# Mutations in a nanobody designed against antibiotic biosynthesis monooxygenase

The target is antibiotic biosynthesis monooxygenase from Eubacteriales.

Target sequence: MVVKFVTMVIKPEKRDLFIDATRENQTNSQLEEGVAIFDFYQAKDDPNKFILYESYYSEKGMEIHMTTQHYKKWKEAVDDCFAAPLERVYFGDVVKDINDIQAQVCPT

Starting nanobody, numbered sequentially: EVQLVESGGGLVQTGDSLRLSCAASGSDVSNLVTAWFRQAPGKQRELVARVLTDGTRNYADFAKVRFTISRDTAKQTVYLQMSSLRPEDTAVYYCAVLSTYTPYWGQGTQVTVSS

Predicted starting complex, target first:
Amino acid sequence: MVVKFVTMVIKPEKRDLFIDATRENQTNSQLEEGVAIFDFYQAKDDPNKFILYESYYSEKGMEIHMTTQHYKKWKEAVDDCFAAPLERVYFGDVVKDINDIQAQVCPT
Amino acid sequence: EVQLVESGGGLVQTGDSLRLSCAASGSDVSNLVTAWFRQAPGKQRELVARVLTDGTRNYADFAKVRFTISRDTAKQTVYLQMSSLRPEDTAVYYCAVLSTYTPYWGQGTQVTVSS
């Protein structure tokens, strides 16, 4: 599992265009076999700040995403929307809940 | 070229069940990720459920208990079985696939759930 958070700060005058383009990319990305999660959030305290939460089953799935028509269309559409450079952070698998492990050891 | 035709929508009451059908042509659905989306009035289109090529099924949180996606490869049809329907399930339901890096969408079928 490859988990990716993309933080984006958007020029106010480009916000609606950015949202529309990113929603289209999101819905089409959810059709990709290699994409597990593709969620799009707006910050509560800043209407011009957004996060994409992306999860891929493998590195290959993430690589294939960048070859799709909808990714390329998004990249071109939003090229001029950013007020700051994109920030990307990568994570692996989810940290398992210790309480779930304890429940398995002492089943009821 | 893939063509998708949804059917089975209609007006139902709260608590009813419906089965939506998506007839596919132009490609083998067993080789494609197939999905159901919905779009309520004034809202954005959202994923309901999908089935991967290996048969793995994924559901949105709101659909996880009440909805089941399935496919029949002999009939080239994808189904969405909906149960315990609520007024908030009122939407146009779309089926979709990604084939050769190109998304294909059906025209949609209306589901209306009255109280």
């Amino acid at each position: 599992m490859v988990v990716k958070f993309v933080t984006m700060v958007i020029k106010p005058e480009k916000r609606d265009l950015f949202i529309d383009a990113t929603r289209e990319n999101q819905t089409n990305s959810q059709l990709e076999e290699g994409v597990a999660i593709f969620d799009f959030y707006q910050a509560k305290d800043d209407p011009n700040k957004f996060i994409l939460y992306e999860s891929y089953y493998s590195e290959k799935g993430m690589e294939i995403h960048m070859t799709t028509q909808h990714y390329k269309k998004w990249k071109e559409a939003v090229d001029d929307c950013f007020a700051a450079p994109l920030e990307r952070v990568y994570f692996g698998d989810v940290v398992k809940d210790i309480n779930d492990i304890q429940a398995q050891v002492c089943p009821t | 070229e893939v063509q998708l035709v949804e059917s089975g929508g209609g007006l139902v009451q709260t608590g009813d069940s419906l089965r939506l059908s998506c007839a596919a042509s132009g490609s083998d659905v067993s080789n494609l990720v197939t999905a159901w989306f919905r779009q309520a009035p004034g809202k954005q289109r959202e994923l309901v459920a999908r089935v991967l090529t290996d048969g793995t099924r994924n559901y949105a949180d709101f659909a996880k208990v009440r909805f089941t996606i399935s496919r029949d490869t002999a009939k080239q049809t994808v189904y969405l079985q909906m149960s315990s329907l609520r007024p908030e399930d009122t939407a146009v339901y779309y089926c979709a696939v990604l084939s050769t890096y190109t998304p294909y969408w059906g025209q949609g079928t209306q589901v209306t759930v009255s109280s």

All structures and binding effects are computed rather than measured.

## L to N at position 98, Y to H at position 101

With these two CDR3 mutations, the modelled interaction gets stronger. Leucine lies against target L31, E32 and H70, whereas asparagine keeps only L31 and hydrogen-bonds to its backbone. Tyrosine grazes target T67 to Q69, while histidine settles against I64. Either change could explain the gain, and the mutant becomes the parent.

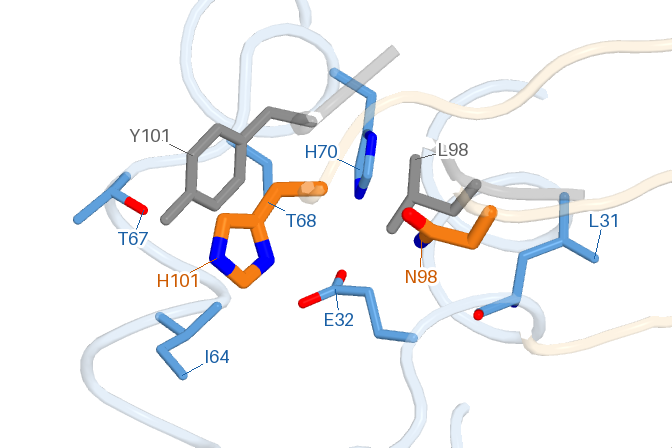
L to N at position 98 and Y to H at position 101, with old side chains gray, new ones orange, and target residues, including L31 and I64, blue. These views use one predicted model apiece and draw its polar contacts as dashes; the text counts only contacts that most of the models share.

## A to H at position 96, N to S at position 98

This mutant scores far below the parent. Both original residues contact target L31, but the mutant cannot be placed reliably. Histidine may be too bulky for the alanine site, although the serine could also contribute.

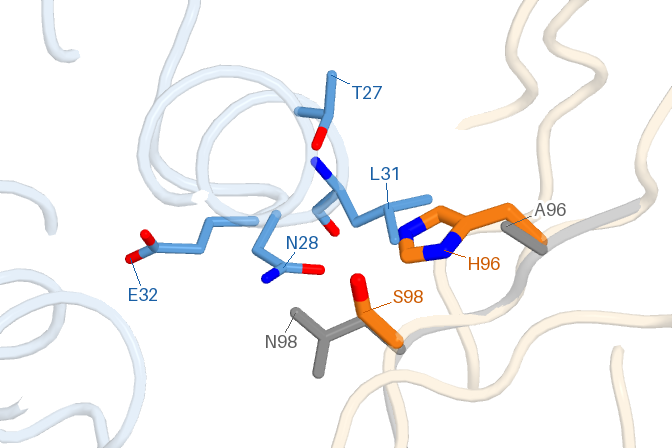
A to H at position 96 and N to S at position 98, overlaid on the parent's pose near target L31.

## H to T at position 101

The calculation rates this mutant about level with the parent, which is retained. Threonine meets target T68 in place of I64, and binder L47 leaves target Q30. The new contact may offset those losses.

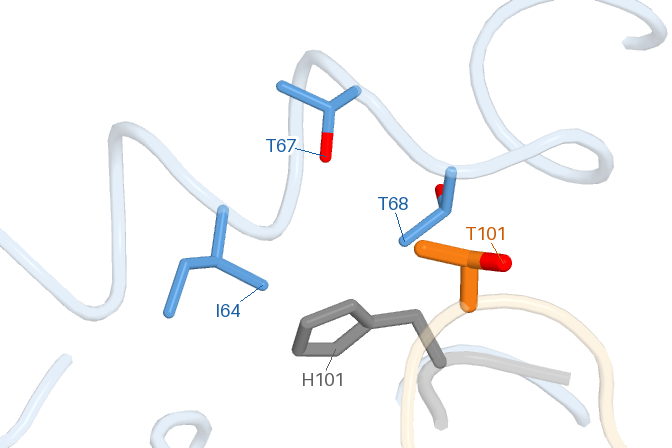
H to T at position 101, with target I64, T67 and T68.

## L to G at position 52

Removing this CDR2 side chain makes the modelled interaction much weaker. Leucine rests against target E33 and Y57, while glycine holds neither. Binder Q44 gains a hydrogen bond to target D20, but binder P103 and W105 lose their interactions with target N28, suggesting a wider shift.

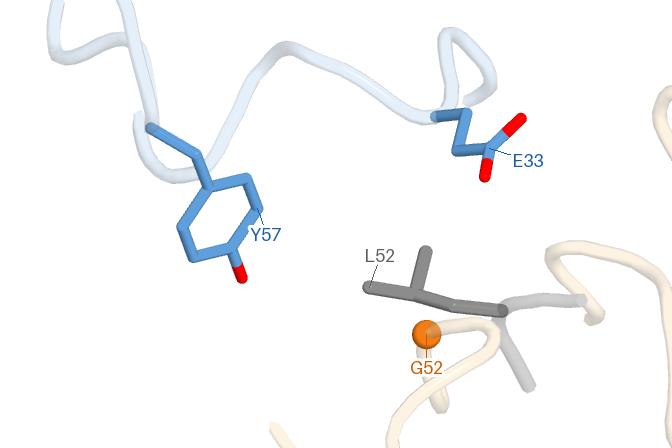
L to G at position 52, with target E33 and Y57.

## T to A at position 34, N to H at position 58

The pair is favored by the calculation and carried forward. Position 34, in CDR1, makes no lasting target contact with either residue, and position 58, in CDR2, only brushes target Y57 before and after. The contacts do not explain the gain.

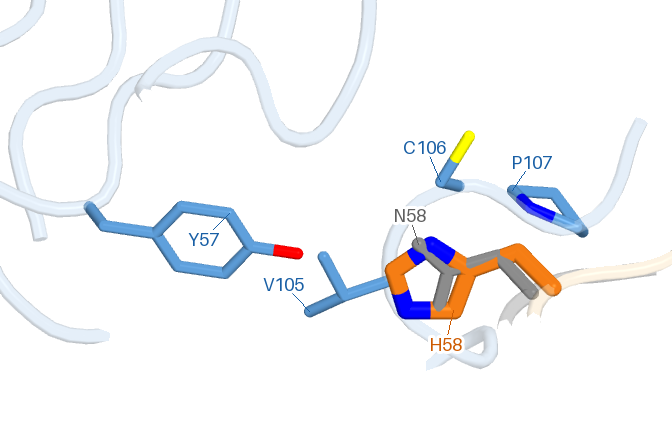
N to H at position 58, with target Y57 and V105 to P107.

## H to N at position 58, H to L at position 101

This combination is inferior to the parent by the score. Position 58 still skims target Y57, while leucine at 101 only grazes target I64 and T67. Losing histidine's fit against I64 may matter, but the reversion's effect cannot be separated.

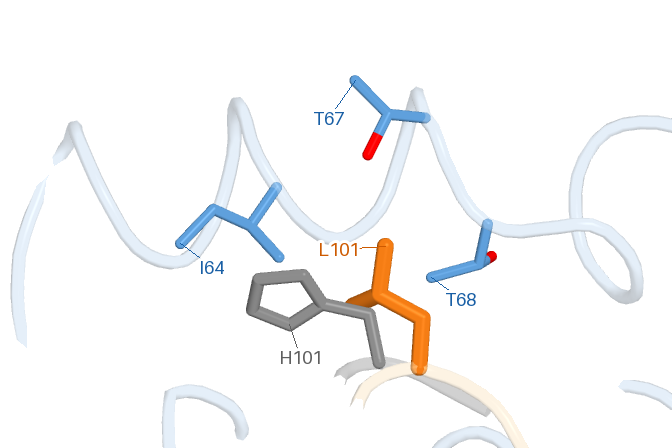
H to L at position 101, with target I64, T67 and T68.

## H to Y at position 58, N to M at position 98

The modelled interaction weakens. Tyrosine turns a glancing contact with target Y57 into a hydrogen bond, and methionine extends beyond target L31 to E32 and H70, as the starting leucine does. Binder H101 trades target I64 for a hydrogen bond to T67, and binder T102 reaches target Q69. These additions may not repay the loss of I64.

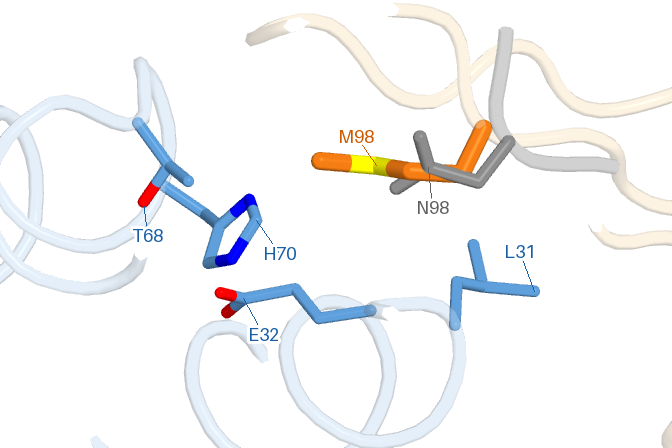
N to M at position 98, with target L31, E32, T68 and H70.

## V to I at position 33, Y to I at position 59

The calculation strongly disfavors this mutant. In CDR1, valine covers target L31 and E33, whereas the larger isoleucine covers E32 and E33. Position 59 newly brushes target T108. Although binder H58 closes on target Y57, contacts with target I64 and N28 are lost, perhaps because the nanobody sits differently.

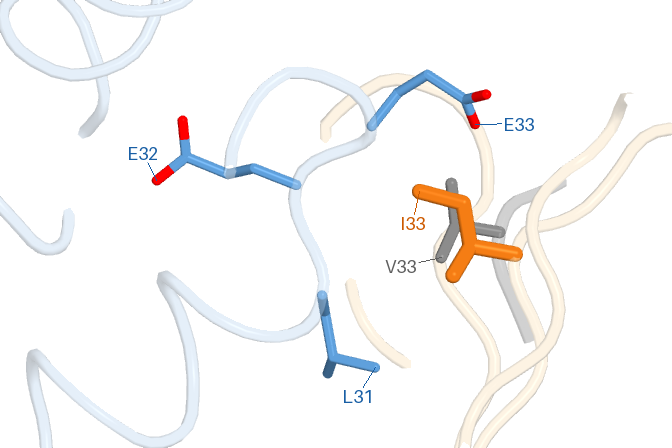
V to I at position 33, with target L31, E32 and E33.

## L to A at position 52, Y to P at position 59

These mutations score far below the parent. Leucine lightly touches target E33 and Y57, and alanine only Y57. Binder T53 loses its hydrogen bond to target E33, and CDR3 loses its packing against target I64 and N28. Neither residue at 59 holds the target, though proline could distort the CDR2 backbone.

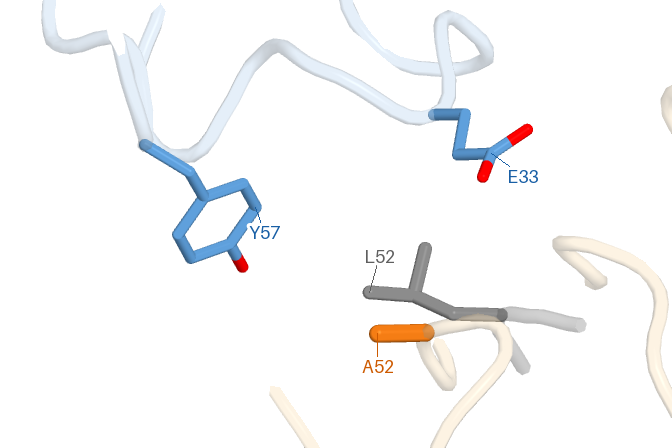
L to A at position 52, with target E33 and Y57.

## P to R at position 103

Arginine here is greatly inferior by the score. The parent's CDR3 proline sits against N28 on a target helix, and the mutant has no dependable pose. A long, charged side chain probably fits poorly in place of the compact ring.

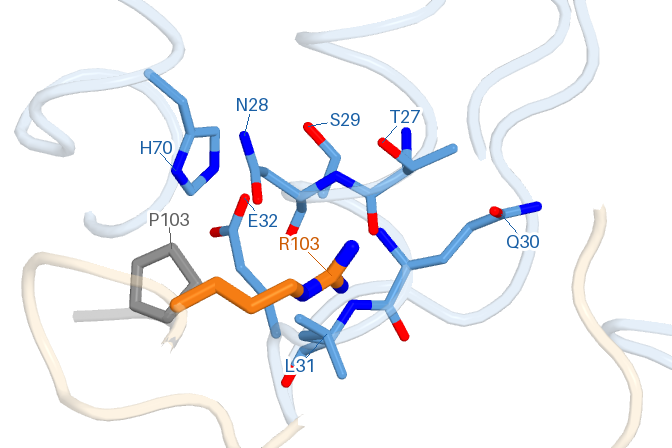
P to R at position 103, overlaid on the parent's pose with target T27 to E32 and H70.

## H to F at position 58, Y to Q at position 59

The modelled interaction gets weaker with this pair. Phenylalanine gives up histidine's faint contact with target Y57, and position 59 remains unengaged. Binder R50 exchanges its hydrogen bond to the target E32 backbone for one to Y57, possibly a poor trade.

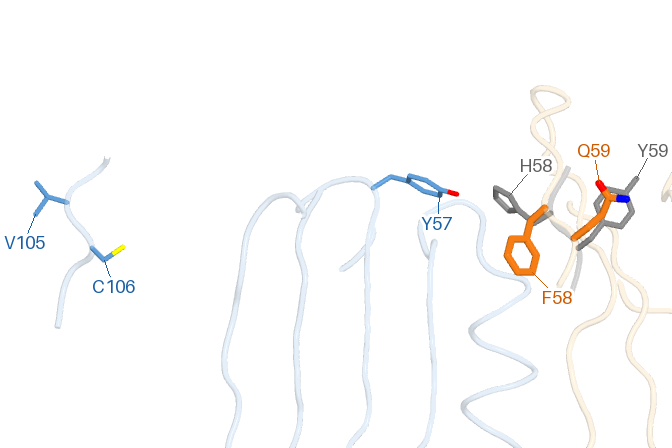
H to F at position 58 and Y to Q at position 59, with target Y57, V105 and C106.

## P to T at position 103

This mutant is heavily disfavored by the calculation. Where proline packs against target N28, threonine hydrogen-bonds to it and contacts L31. However, binder W105 loses its own hydrogen bond to N28, and binder H101 leaves target I64. Together with the arginine result, this suggests that proline's rigidity positions its neighbors.

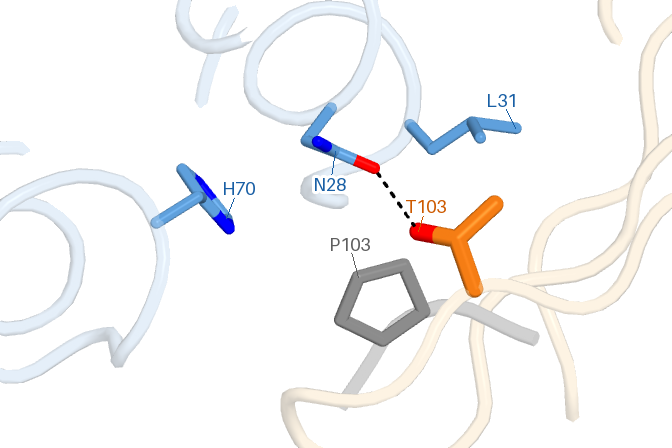
P to T at position 103, with target N28, L31 and H70.

## T to N at position 100

The mutant scores above the parent and replaces it. Neither residue contacts the target persistently, so the contacts offer no explanation. Asparagine tolerates turn conformations that threonine resists, which might suit CDR3.

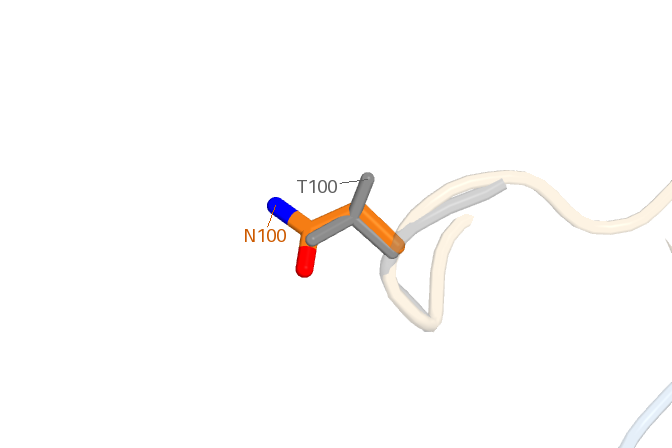
T to N at position 100, with no target residue near enough to draw.

## A to D at position 96

Aspartate makes the modelled interaction far weaker. Alanine's methyl group lies against target L31, while the mutant's placement is uncertain. Burying a charge beside this hydrophobic residue is a likely cost.

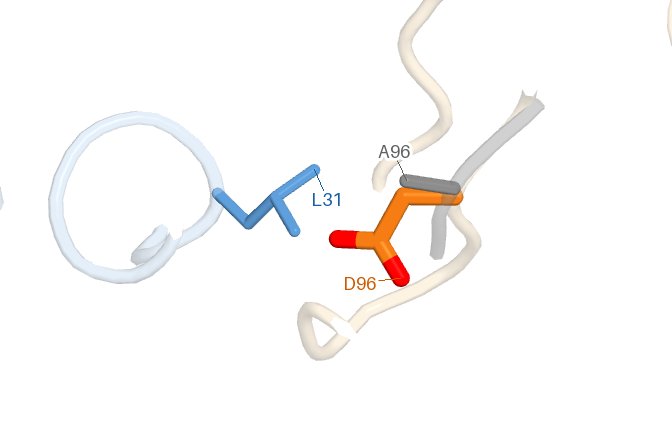
A to D at position 96, overlaid on the parent's pose with target L31.

## L to A at position 52, H to Y at position 101

By the score, this pair is far inferior to the parent. Tyrosine preserves the contact with target I64, but alanine loses target E33 and merely skims Y57. Binder P103 leaves target H70, and moving binder D54 away from the like-charged E33 does not rescue the mutant. Shortening L52 is the likelier cause, given the glycine result.

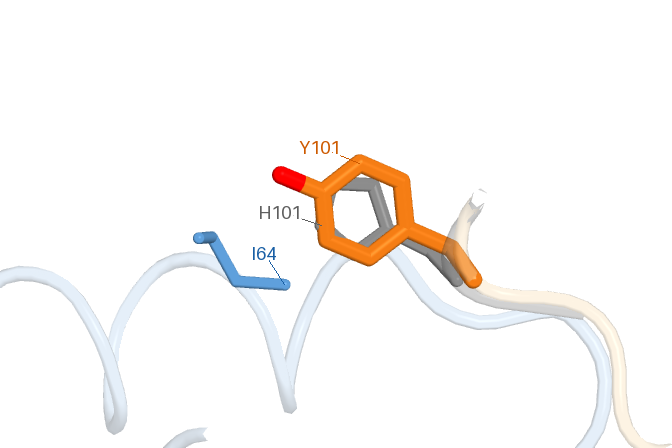
H to Y at position 101, with target I64.

## R to W at position 50, N to K at position 98

The calculation sharply disfavors these mutations. In the parent, R50 of CDR2 hydrogen-bonds to the target backbone at Q30, E32 and V35, and binder N98 meets target L31. No reliable arrangement emerges for the mutant. Tryptophan is unlikely to reproduce arginine's network, and lysine may add a penalty.

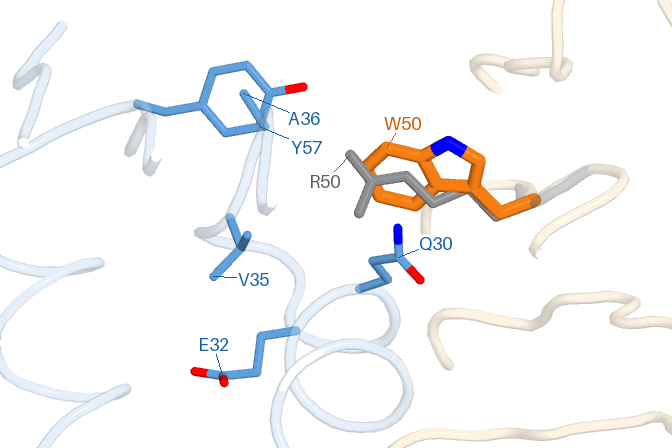
R to W at position 50, overlaid on the parent's pose near target Q30, E32 and V35.

## R to S at position 50

This single mutation scores far below the parent. Serine loses the hydrogen bonds to the target backbone at Q30, E32 and V35, and binder P103 leaves target H70. The site appears to need arginine's reach and multiple hydrogen-bond donors.

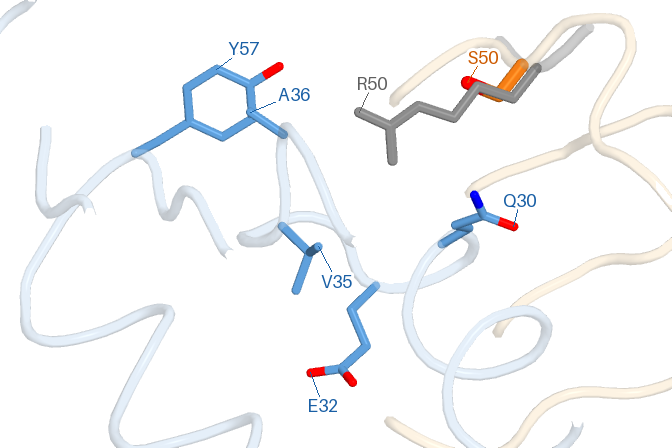
R to S at position 50, near target Q30, E32 and V35.

## A to S at position 96

With serine, the modelled interaction is weaker. The contact with target L31 persists, and binder P103 now touches L31 too. A hydroxyl presumably suits this nonpolar spot less well than alanine does, though better than a charge.

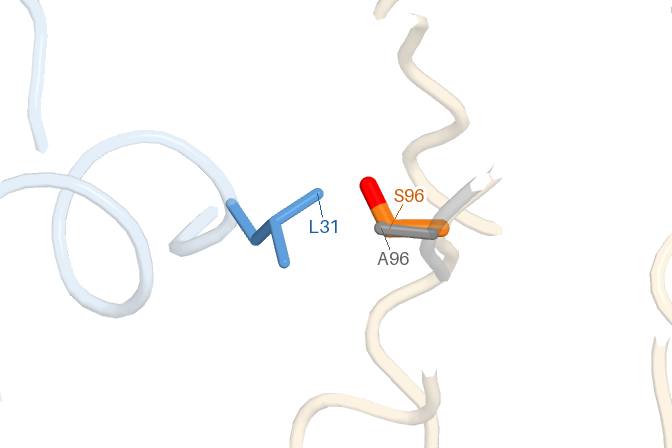
A to S at position 96, with target L31.

## H to N at position 58, S to D at position 99

The score is essentially unchanged, so the parent stays. Position 58 still brushes target Y57, and neither residue at 99 engages the target. Unless the mutations cancel, H58 is dispensable, hinting that A34 contributes to their earlier joint gain.

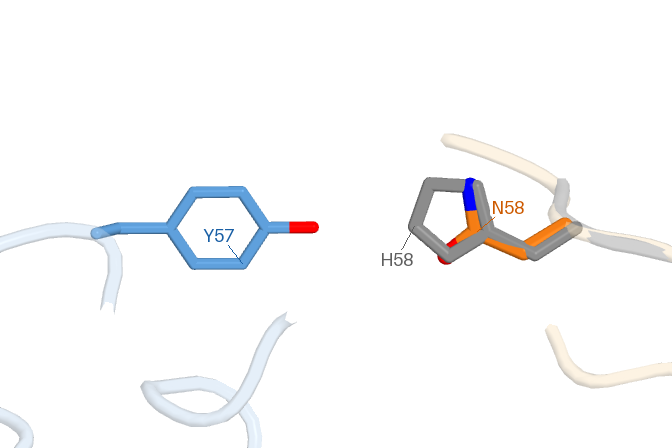
H to N at position 58, with target Y57.

## The resulting design and what the predictions favor

The best design scores far above the start. It carries T to A at position 34, N to H at position 58, L to N at position 98, T to N at position 100 and Y to H at position 101.

Final sequence: EVQLVESGGGLVQTGDSLRLSCAASGSDVSNLVAAWFRQAPGKQRELVARVLTDGTRHYADFAKVRFTISRDTAKQTVYLQMSSLRPEDTAVYYCAVNSNHTPYWGQGTQVTVSS

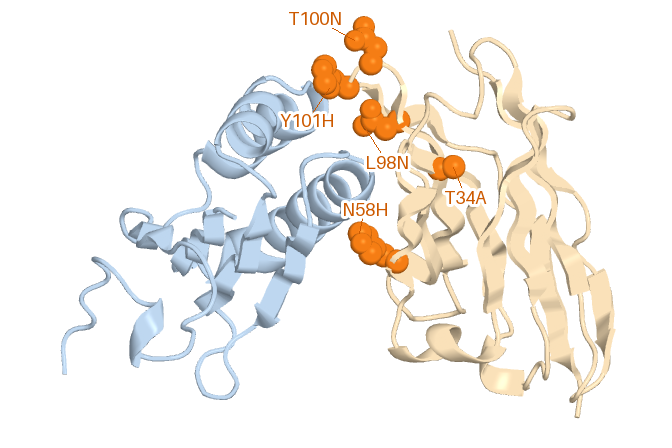
The final complex, with the target pale blue, the binder pale orange and mutated side chains as orange spheres.

The predictions favor a binder that surrounds target L31 with V33, F37, A96, N98 and W105. Position 96 does best small and nonpolar. At 98, asparagine appears preferable to long hydrophobic residues, although it is never changed alone. In CDR2, the calculation favors arginine at 50 to reach the target backbone, leucine's bulk at 52, and T53 hydrogen-bonding to target E33. Binder P103 and W105 hold target N28, while binder H101 meets target I64, with threonine a comparable alternative. Asparagine at 100 helps without steady contact.

The predictions argue against polar or charged residues at 96, shortening L52, and replacing R50 or P103. Aromatic replacements for H58 and changes to V33 or Y59 are also disfavored, though only tested in pairs. A new hydrogen bond is no assurance of predicted improvement when existing contacts are lost alongside it.